# Reading a nanobody interface on a DUF2190 family protein

The starting design is a nanobody that sets its three CDR loops and part of its framework against the strands and neighboring loops of a DUF2190 family protein from Actinomycetes. All structures and binding effects described here are computed, not measured.

Target sequence: MPKFTDLAGDLLYGIEVPAVAAGAAVEQPGLILPKGALITSVRWVPGAAITANGTNFATISLRNRGSNGAGSVVPWSRSYAAGNGTANAADSGTLSGTSSDLQPAAGDVLTATIAHSGTGLAIPAGLLQVALRWRS

Starting nanobody: EVQVVESGGGLVQPGGSLRLSCAASGFSFSKNLLFVGWYRQAPGNQHERVAIIDPDGNTSYPDSVKGRFTISRDNAKNTGYLQMNSLKSEDTAVYYCAAQLQSNIDSMYWGQGTQVTVSS

Here is the predicted structure of the unmutated complex.
């Protein structure tokens, strides 16, 4: 009989991100990892179109705050300095090229973060979907 | 230390061309870049976006340069480029390279600028 870890393909977890006014920073806690994991993909789905702006923009990220809230690792991010967002379409963004960033530990908290540059950019509500597998 | 450094500025006559380079150090375009871009500032004006390219190759230009300027990058050389054709006197400015890194989304990294002067 296969073990629990053998049966668990990619697990999908959605973080609901609220609509954010231009210049308003947001950090939405999404999940606490019960064991070490491998992040296999992250996708972002805005509920409305986003018009990129190279001067006043926003960046959406998945951030790992560690077990004590002090971590700053960014496993995934998407900048709206270029490349518009399409309503209700999945955006693959950019996974970290550092393999350890994609391997959060047991007890780590993953958050969705919106940060702004210049005067910022309004971001509609959306879904940040994290795909992961447990590490044995 | 993360740095971007511009080169390739100079004096050119109207209708001429220049190619600017943006050499990056302390990070890798292939692994850590959210975008690289070019901005310009003429005396008495604020910074104006000139060209941006993201990791997927999406580009963005204002109408004032569209069709004349082309941004590109070479990940193997860790360098971005701005090809500027059909230059006009209003393109005279200090041109800055800027980058946003995937690992540090709260900051942009700016070069010190290179002067482009379009004058007969």
């Amino acid at each position: 009989m296969p073990k629990f870890t053998d049966l668990a393909g990619d697990l999908l977890y959605g973080i609901e991100v609220p609509a954010v006014a231009a210049g308003a920073a947001v950090e939405q806690p999404g999940l606490i990892l019960p064991k070490g994991a491998l992040i296999t993909s992250v996708r972002w789905v805005p509920g409305a179109a986003i018009t990129a702006n190279g001067t006043n923009f926003a960046t959406i990220s998945l951030r790992n705050r560690g077990s004590n809230g002090a971590g700053s690792v960014v496993p995934w991010s998407r900048s709206y300095a270029a490349g518009n967002g399409t309503a209700n379409a999945a955006d693959s963004g950019t996974l970290s090229g550092t393999s350890s960033d994609l391997q959060p530990a047991a007890g780590d908290v993953l958050t969705a973060t919106i940060a702004h540059s210049g005067t910022g950019l309004a971001i509609p509500a959306g879904l940040l979907q994290v795909a992961l597998r447990w590490r044995s | 230390e993360v740095q971007v450094v511009e080169s390739g500025g100079g004096l050119v006559q109207p209708g001429g061309s220049l190619r600017l380079s943006c050499a990056a150090s302390g990070f890798s375009f292939s692994k850590n870049l959210l975008f690289v871009g070019w901005y310009r500032q003429a005396p008495g004006n604020q910074h104006e976006r000139v060209a941006i390219i993201d990791p997927d190759g999406n580009t963005s230009y204002p109408d004032s340069v569209k069709g004349r300027f082309t941004i590109s990058r070479d990940n193997a050389k860790n360098t971005g480029y701005l090809q500027m054709n059909s230059l006009k006197s209003e393109d005279t400015a200090v041109y800055y390279c800027a980058a946003q890194l995937q690992s540090n989304i709260d900051s942009m990294y700016w070069g010190q600028g290179t002067q482009v002067t379009v004058s007969s």

Residues are numbered sequentially along each chain, not by an antibody scheme. In CDR1, Lys31 makes a backbone-to-backbone hydrogen bond with target Gly97, Leu34 rests on target Ser77 and Ser79, and Phe35 meets target Phe57 and Ala81. Framework residues Tyr39 and Arg49 reach target Gly54, while Ile52 and Asn58 of CDR2 cover target Gly54, Ala81 and Gly83.

In CDR3, Gln100 hydrogen-bonds to target Thr59 and Ser79, and Gln102 to the backbone of target Val74. Ile105 lies against target Thr59, Met108 against target Phe57, and Asp106 forms a salt bridge with target Arg63. Each mutant is compared with its parent, the best design so far.

## The target's strands and their edges

What happens when Phe35Ile replaces a CDR1 aromatic ring with a smaller, branched side chain? The mutant ranks better and becomes the parent. Ile35 keeps the contact with target Ala81 and trades target Phe57 for Ser79. Binder Met108 also leaves Phe57, while binder Asp54 and Ser60 gain contact with target Ala82. The smaller side chain may let CDR2 settle closer to that loop.

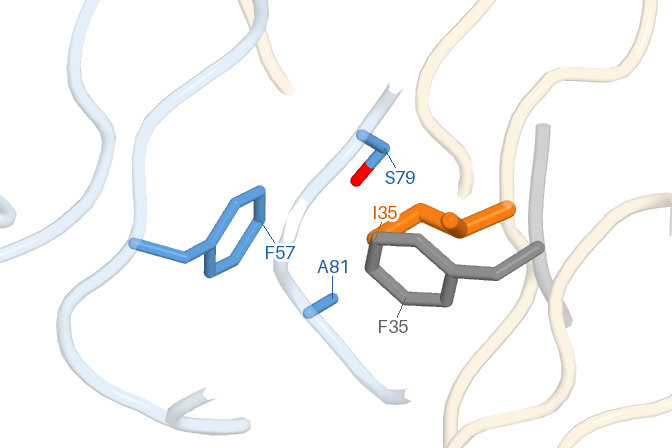
Phe35Ile is shown with the old side chain in gray, the new one in orange, and target Phe57, Ser79 and Ala81 in blue. These views use one predicted model apiece and draw its polar contacts as dashes; the description keeps to bonds found in a majority of the models.

How does the complex respond to Asp56Gln in CDR2 together with Ile105Pro in CDR3? The pair is predicted to stabilize it greatly, and both mutations join Phe35Ile in the parent. Asp56 has no steady partner, whereas Gln56 grazes target Gly93 and Thr94. Position 105 moves from target Thr59 to Val74. Binder Gln102 adds a backbone hydrogen bond with target Ser77 and contact with Thr94, although binder Tyr39 loses its bond to target Gly54. Proline restricts the backbone and may hold CDR3 in a useful shape, but neither mutation can be credited separately.

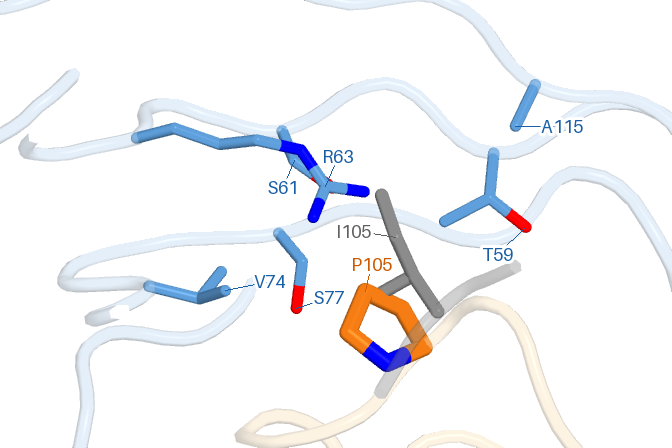
Ile105Pro is shown with target Thr59, Ser61, Arg63, Val74, Ser77 and Ala115.

## Around the target's Val74 and Ser96 loops

What follows from combining Gln102Glu and Ser103Ala in CDR3? This mutant ranks far worse. Glu102 still touches target Ser96, but lacks glutamine's hydrogen bonds to Val74 and Ser77 and its contact with Thr94. Position 103 only brushes target Val74 either way. Glutamate's side chain cannot donate a hydrogen bond, and its charge lies near target Asp101, so it is the likelier cause.

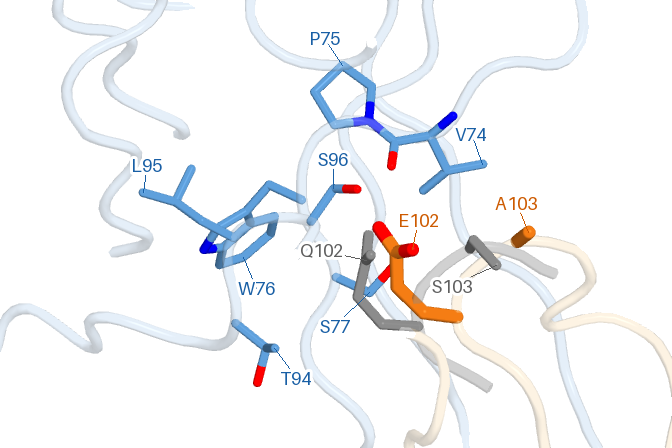
Gln102Glu and Ser103Ala are shown beside target Val74 to Ser77 and Thr94 to Ser96.

Do Leu33Glu and Val36Ile, both in CDR1, help or hurt? Together they are predicted to destabilize the complex strongly. Leu33 only skims target Thr94, whereas Glu33 meets target Ser96 and hydrogen-bonds to the Gly97 backbone. Position 36 has no steady contact before or after. The nanobody shifts, taking Leu34 off target Ser77 and Ser79, and Ile35 off target Ala81. A new hydrogen bond need not mean a better interface.

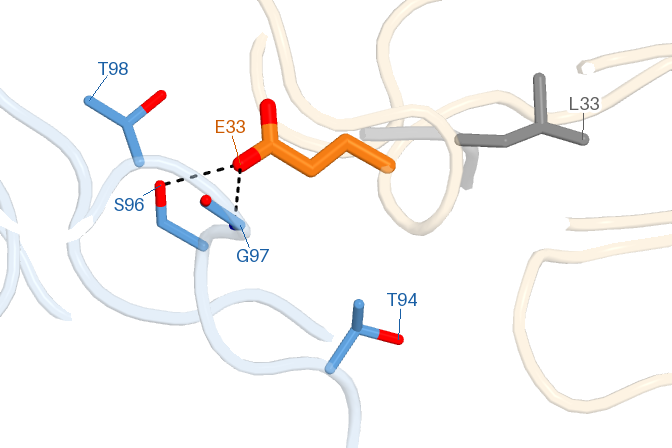
Leu33Glu is shown with target Thr94, Ser96, Gly97 and Thr98.

What if Leu33Glu is paired with Gln102Glu? The result ranks far worse than the parent. Glu33 again reaches target Ser96 and Gly97, and the pose shifts with the same losses at binder Leu34 and Ile35. Glu102 gives up target Val74, Thr94 and Ser96 to lie along the Ser77 to Ser79 strand, bonding to both serines. These bonds may not repay the cost of drawing two charges away from water.

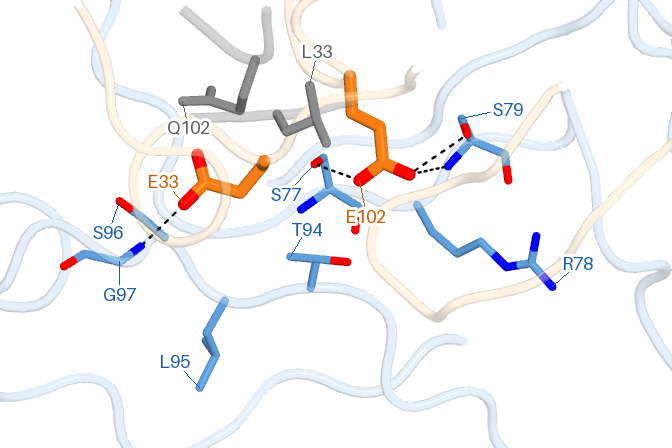
Gln102Glu and Leu33Glu are shown near target Ser77 to Ser79 and Thr94 to Gly97, with the parent laid onto the new pose.

Does it matter when Ser28Thr adds a methyl group earlier in CDR1? The ranking is essentially unchanged, and the parent stays. Neither serine nor threonine makes steady contact with the target, which probably explains the indifference.

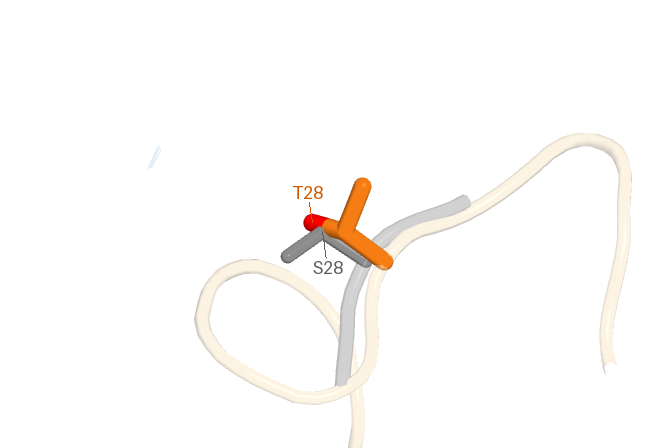
Ser28Thr is shown with no target residue near enough to draw.

What does Leu33Glu do by itself? It is predicted to destabilize the complex strongly, so it needs no second mutation to do harm. The light touch on target Thr94 again gives way to contacts with Ser96 and Gly97. In the shifted pose, binder Leu34 and Ile35 lose the same partners, while binder Gln56 gains a hydrogen bond to target Asp91. Leucine may support the shape of CDR1, or a charge may be poorly tolerated here.

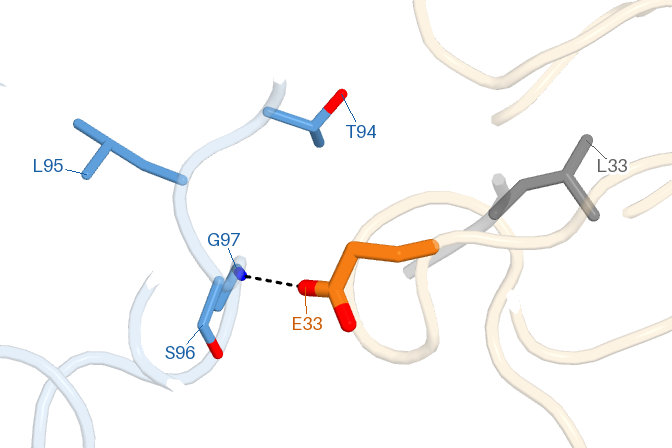
Leu33Glu is shown beside target Thr94, Leu95, Ser96 and Gly97.

## Polar contacts from CDR2 and CDR3

How does Ser60Asn in CDR2 fare alongside Gln102Glu? The mutant ranks worse. Position 60 stays against target Ala82. Glu102 touches target Val74, Trp76 and Thr94 to Ser96, keeps the backbone bond with Ser77, and bonds to the backbone of Trp76 instead of Val74. Its charge again sits near target Asp101, and repulsion may outweigh the broad contact.

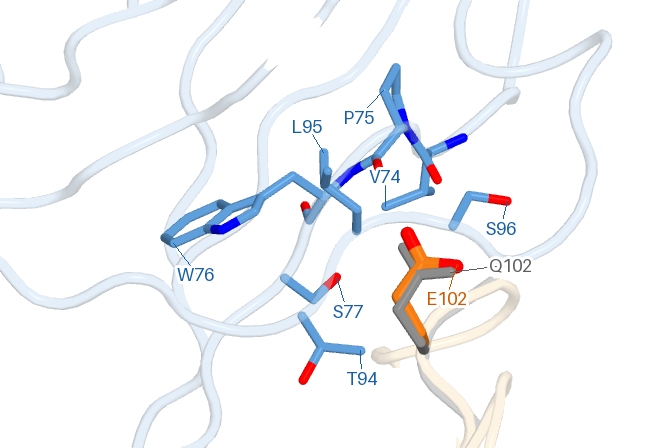
Gln102Glu is shown with target Val74 to Ser77 and Thr94 to Ser96.

And what does Ser60Asn do alone? It ranks about level with the parent and is not kept. Asparagine rests on target Ala82 just as serine does. This points to Gln102Glu as the source of the previous loss.

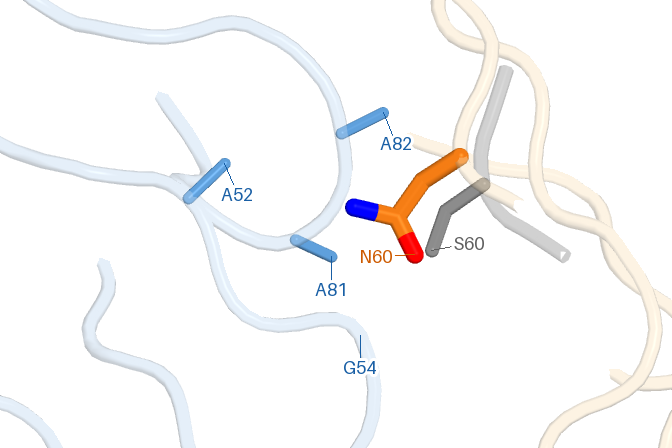
Ser60Asn is shown with target Ala52, Gly54, Ala81 and Ala82.

## Near target Gly97 and Arg63

Where does Leu33Glu combined with Ser103Ala rank? It comes out far worse. Glu33 now hydrogen-bonds to target Ser96 in place of leucine's slight contact with Thr94, and Ala103 sits more fully on target Val74 than serine does. The pose shifts, and binder Leu34 and Ile35 again lose contacts. Given its effect alone, Leu33Glu is probably enough to explain this.

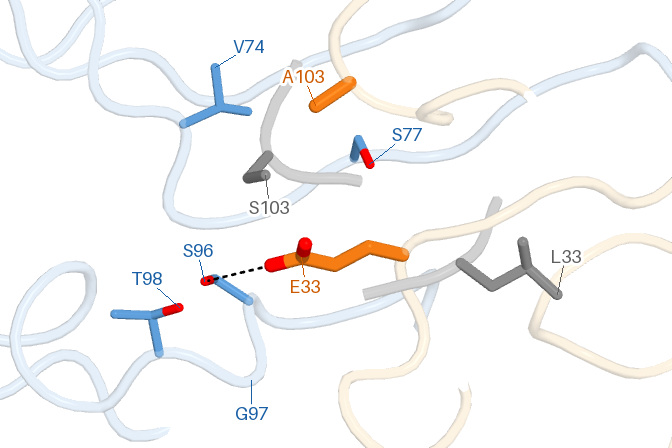
Leu33Glu and Ser103Ala are shown with target Val74, Ser77 and Ser96 to Thr98.

What happens when Asp106Ile makes a charged CDR3 position hydrophobic? The mutation is predicted to destabilize the complex. The salt bridge with target Arg63 gives way to contact with target Ala115, and binder Gln102 loses touch with target Thr94. A small nonpolar contact appears to be a poor substitute for the charge pair.

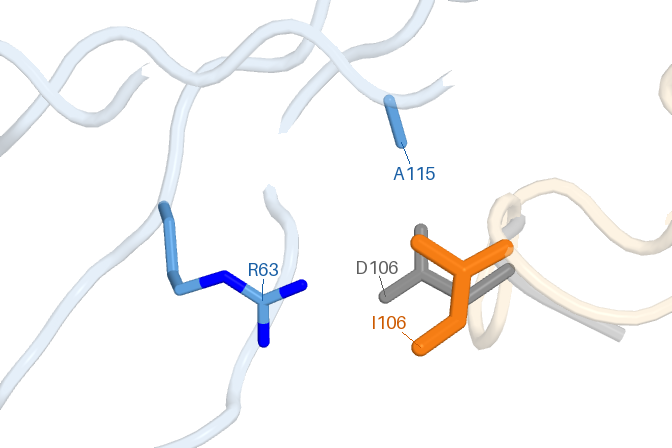
Asp106Ile is shown with target Arg63 and Ala115.

How does CDR1 take the aromatic ring of Lys31Tyr? The mutant ranks far worse. Lys31 bonds through its backbone to target Gly97, but Tyr31 finds no steady partner. The nanobody shifts, and its Ser30 and Asn32 bond to the target backbone at Gly97 and Leu95. Binder Leu34 leaves target Ser77 and Ser79, and binder Ile52 leaves target Gly54. A side chain can apparently matter even when only its backbone makes contact, perhaps by influencing loop shape.

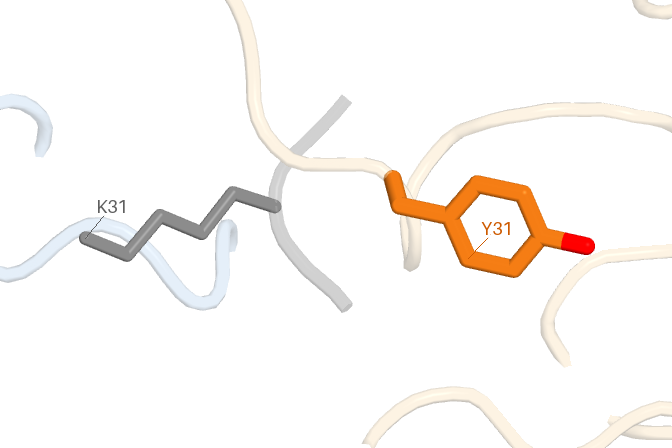
Lys31Tyr is shown with the parent laid onto the new pose and no target residue near enough to draw.

## CDR3 and CDR1 across the strands

What comes of Ser103Ala with Met108Lys, both in CDR3? Predicted stability stays about the same, and the parent is retained. Ala103 firms up serine's light contact with target Val74, while neither residue at 108 holds the target steadily. The pose shifts, and binder Leu34 and Ile35 lose the same contacts as in the Leu33Glu mutants, so those losses alone do not explain a poor ranking. Here binder Leu33 settles on target Thr94 to Ser96, which may compensate.

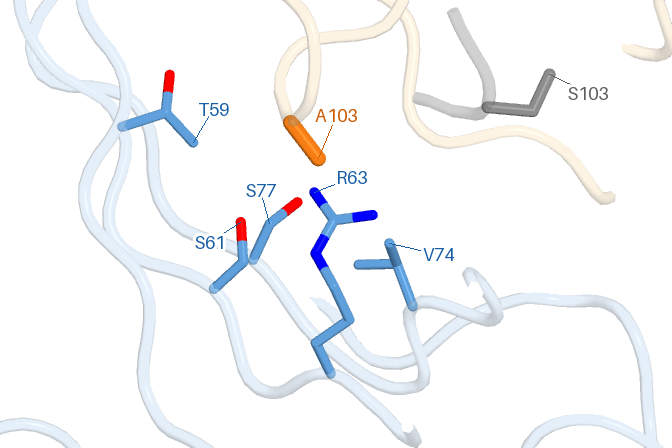
Ser103Ala is shown with target Thr59, Ser61, Arg63, Val74 and Ser77, with the parent laid onto the new pose.

What about two positive charges in CDR3, from Leu101Arg and Met108Lys? This mutant also ranks about level and is not carried forward. Neither position has a steady partner in the parent; Arg101 finds none, and Lys108 just grazes target Ser117. Binder Leu34 and Ile35 lose contacts as the pose shifts, but Leu33 gains target Trp76, Ser77 and Thr94, again a possible compensation.

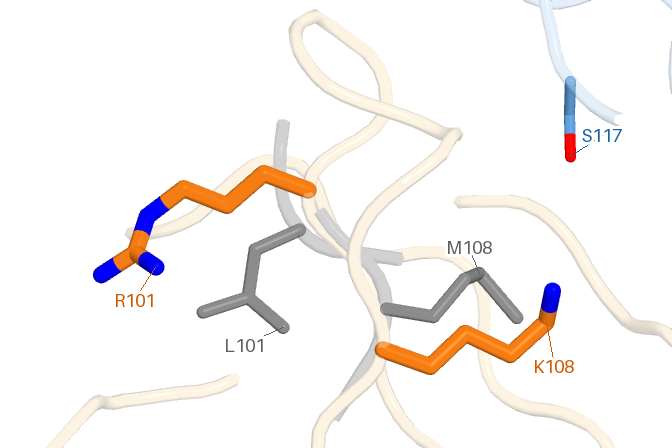
Met108Lys and Leu101Arg are shown with target Ser117.

How do Leu34Ile in CDR1 and Asp106Leu in CDR3 act together? They rank far worse. In the parent, Leu34 lies on target Ser77 and Ser79, and Asp106 pairs with target Arg63. The mutant cannot be placed reliably on the target, so it offers no contacts to interpret. Losing the salt bridge plausibly contributes, but the effect of Leu34Ile cannot be separated.

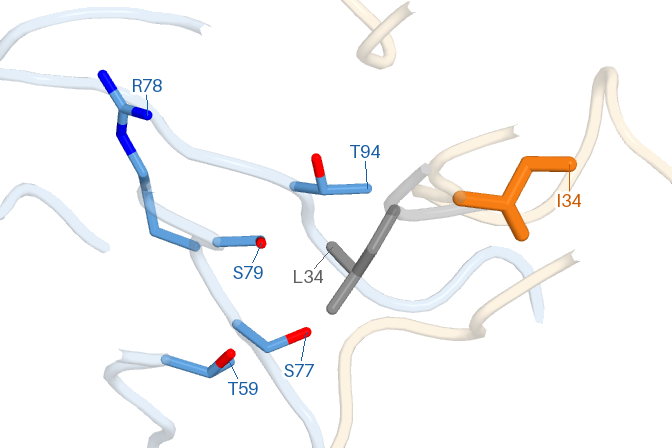
Leu34Ile is shown near target Thr59, Ser77 to Ser79 and Thr94, with the mutant laid onto the parent's pose.

## The whole interface

The best design carries Phe35Ile, Asp56Gln and Ile105Pro. It ranks far better than the start, and its interface is predicted with confidence.

Final nanobody: EVQVVESGGGLVQPGGSLRLSCAASGFSFSKNLLIVGWYRQAPGNQHERVAIIDPQGNTSYPDSVKGRFTISRDNAKNTGYLQMNSLKSEDTAVYYCAAQLQSNPDSMYWGQGTQVTVSS

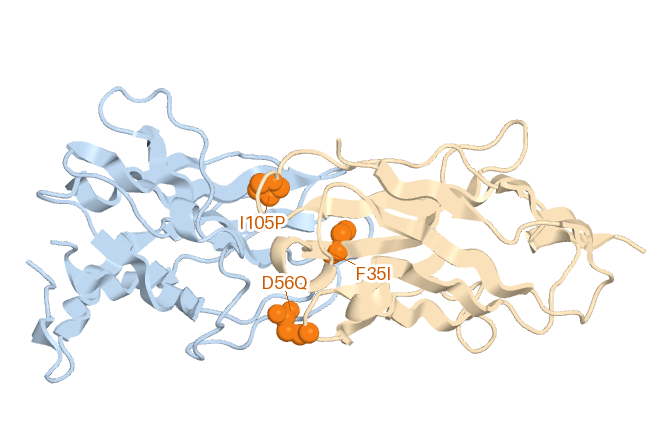
The final complex is shown with the target in pale blue, the nanobody in pale orange, and the side chains changed from the start as orange spheres.

The predictions favor a binder that meets this target's polar strands and exposed backbone with matching polar groups in CDR3. These are Gln100 for target Thr59 and Ser79, a neutral Gln102 for target Val74 and Ser77, and an acidic Asp106 for target Arg63. Pro105 on target Val74 is favored in combination with Gln56.

In CDR1, they favor Lys31 with its backbone bond to target Gly97, leucine at 33, and isoleucine over phenylalanine at 35, against target Ala81. Leu34 covers target Ser77 and Ser79, though some equally ranked poses do without that contact. Binder Arg49, Ile52, Asp54, Asn58 and Ser60 complete the interface at target Gly54 and Ala81 to Gly83.

Conservative changes at binder positions 28 and 60 make little predicted difference. The predictions argue against glutamate at 33, tyrosine at 31, a hydrophobic residue at 106 and, judging from paired mutations, glutamate at 102.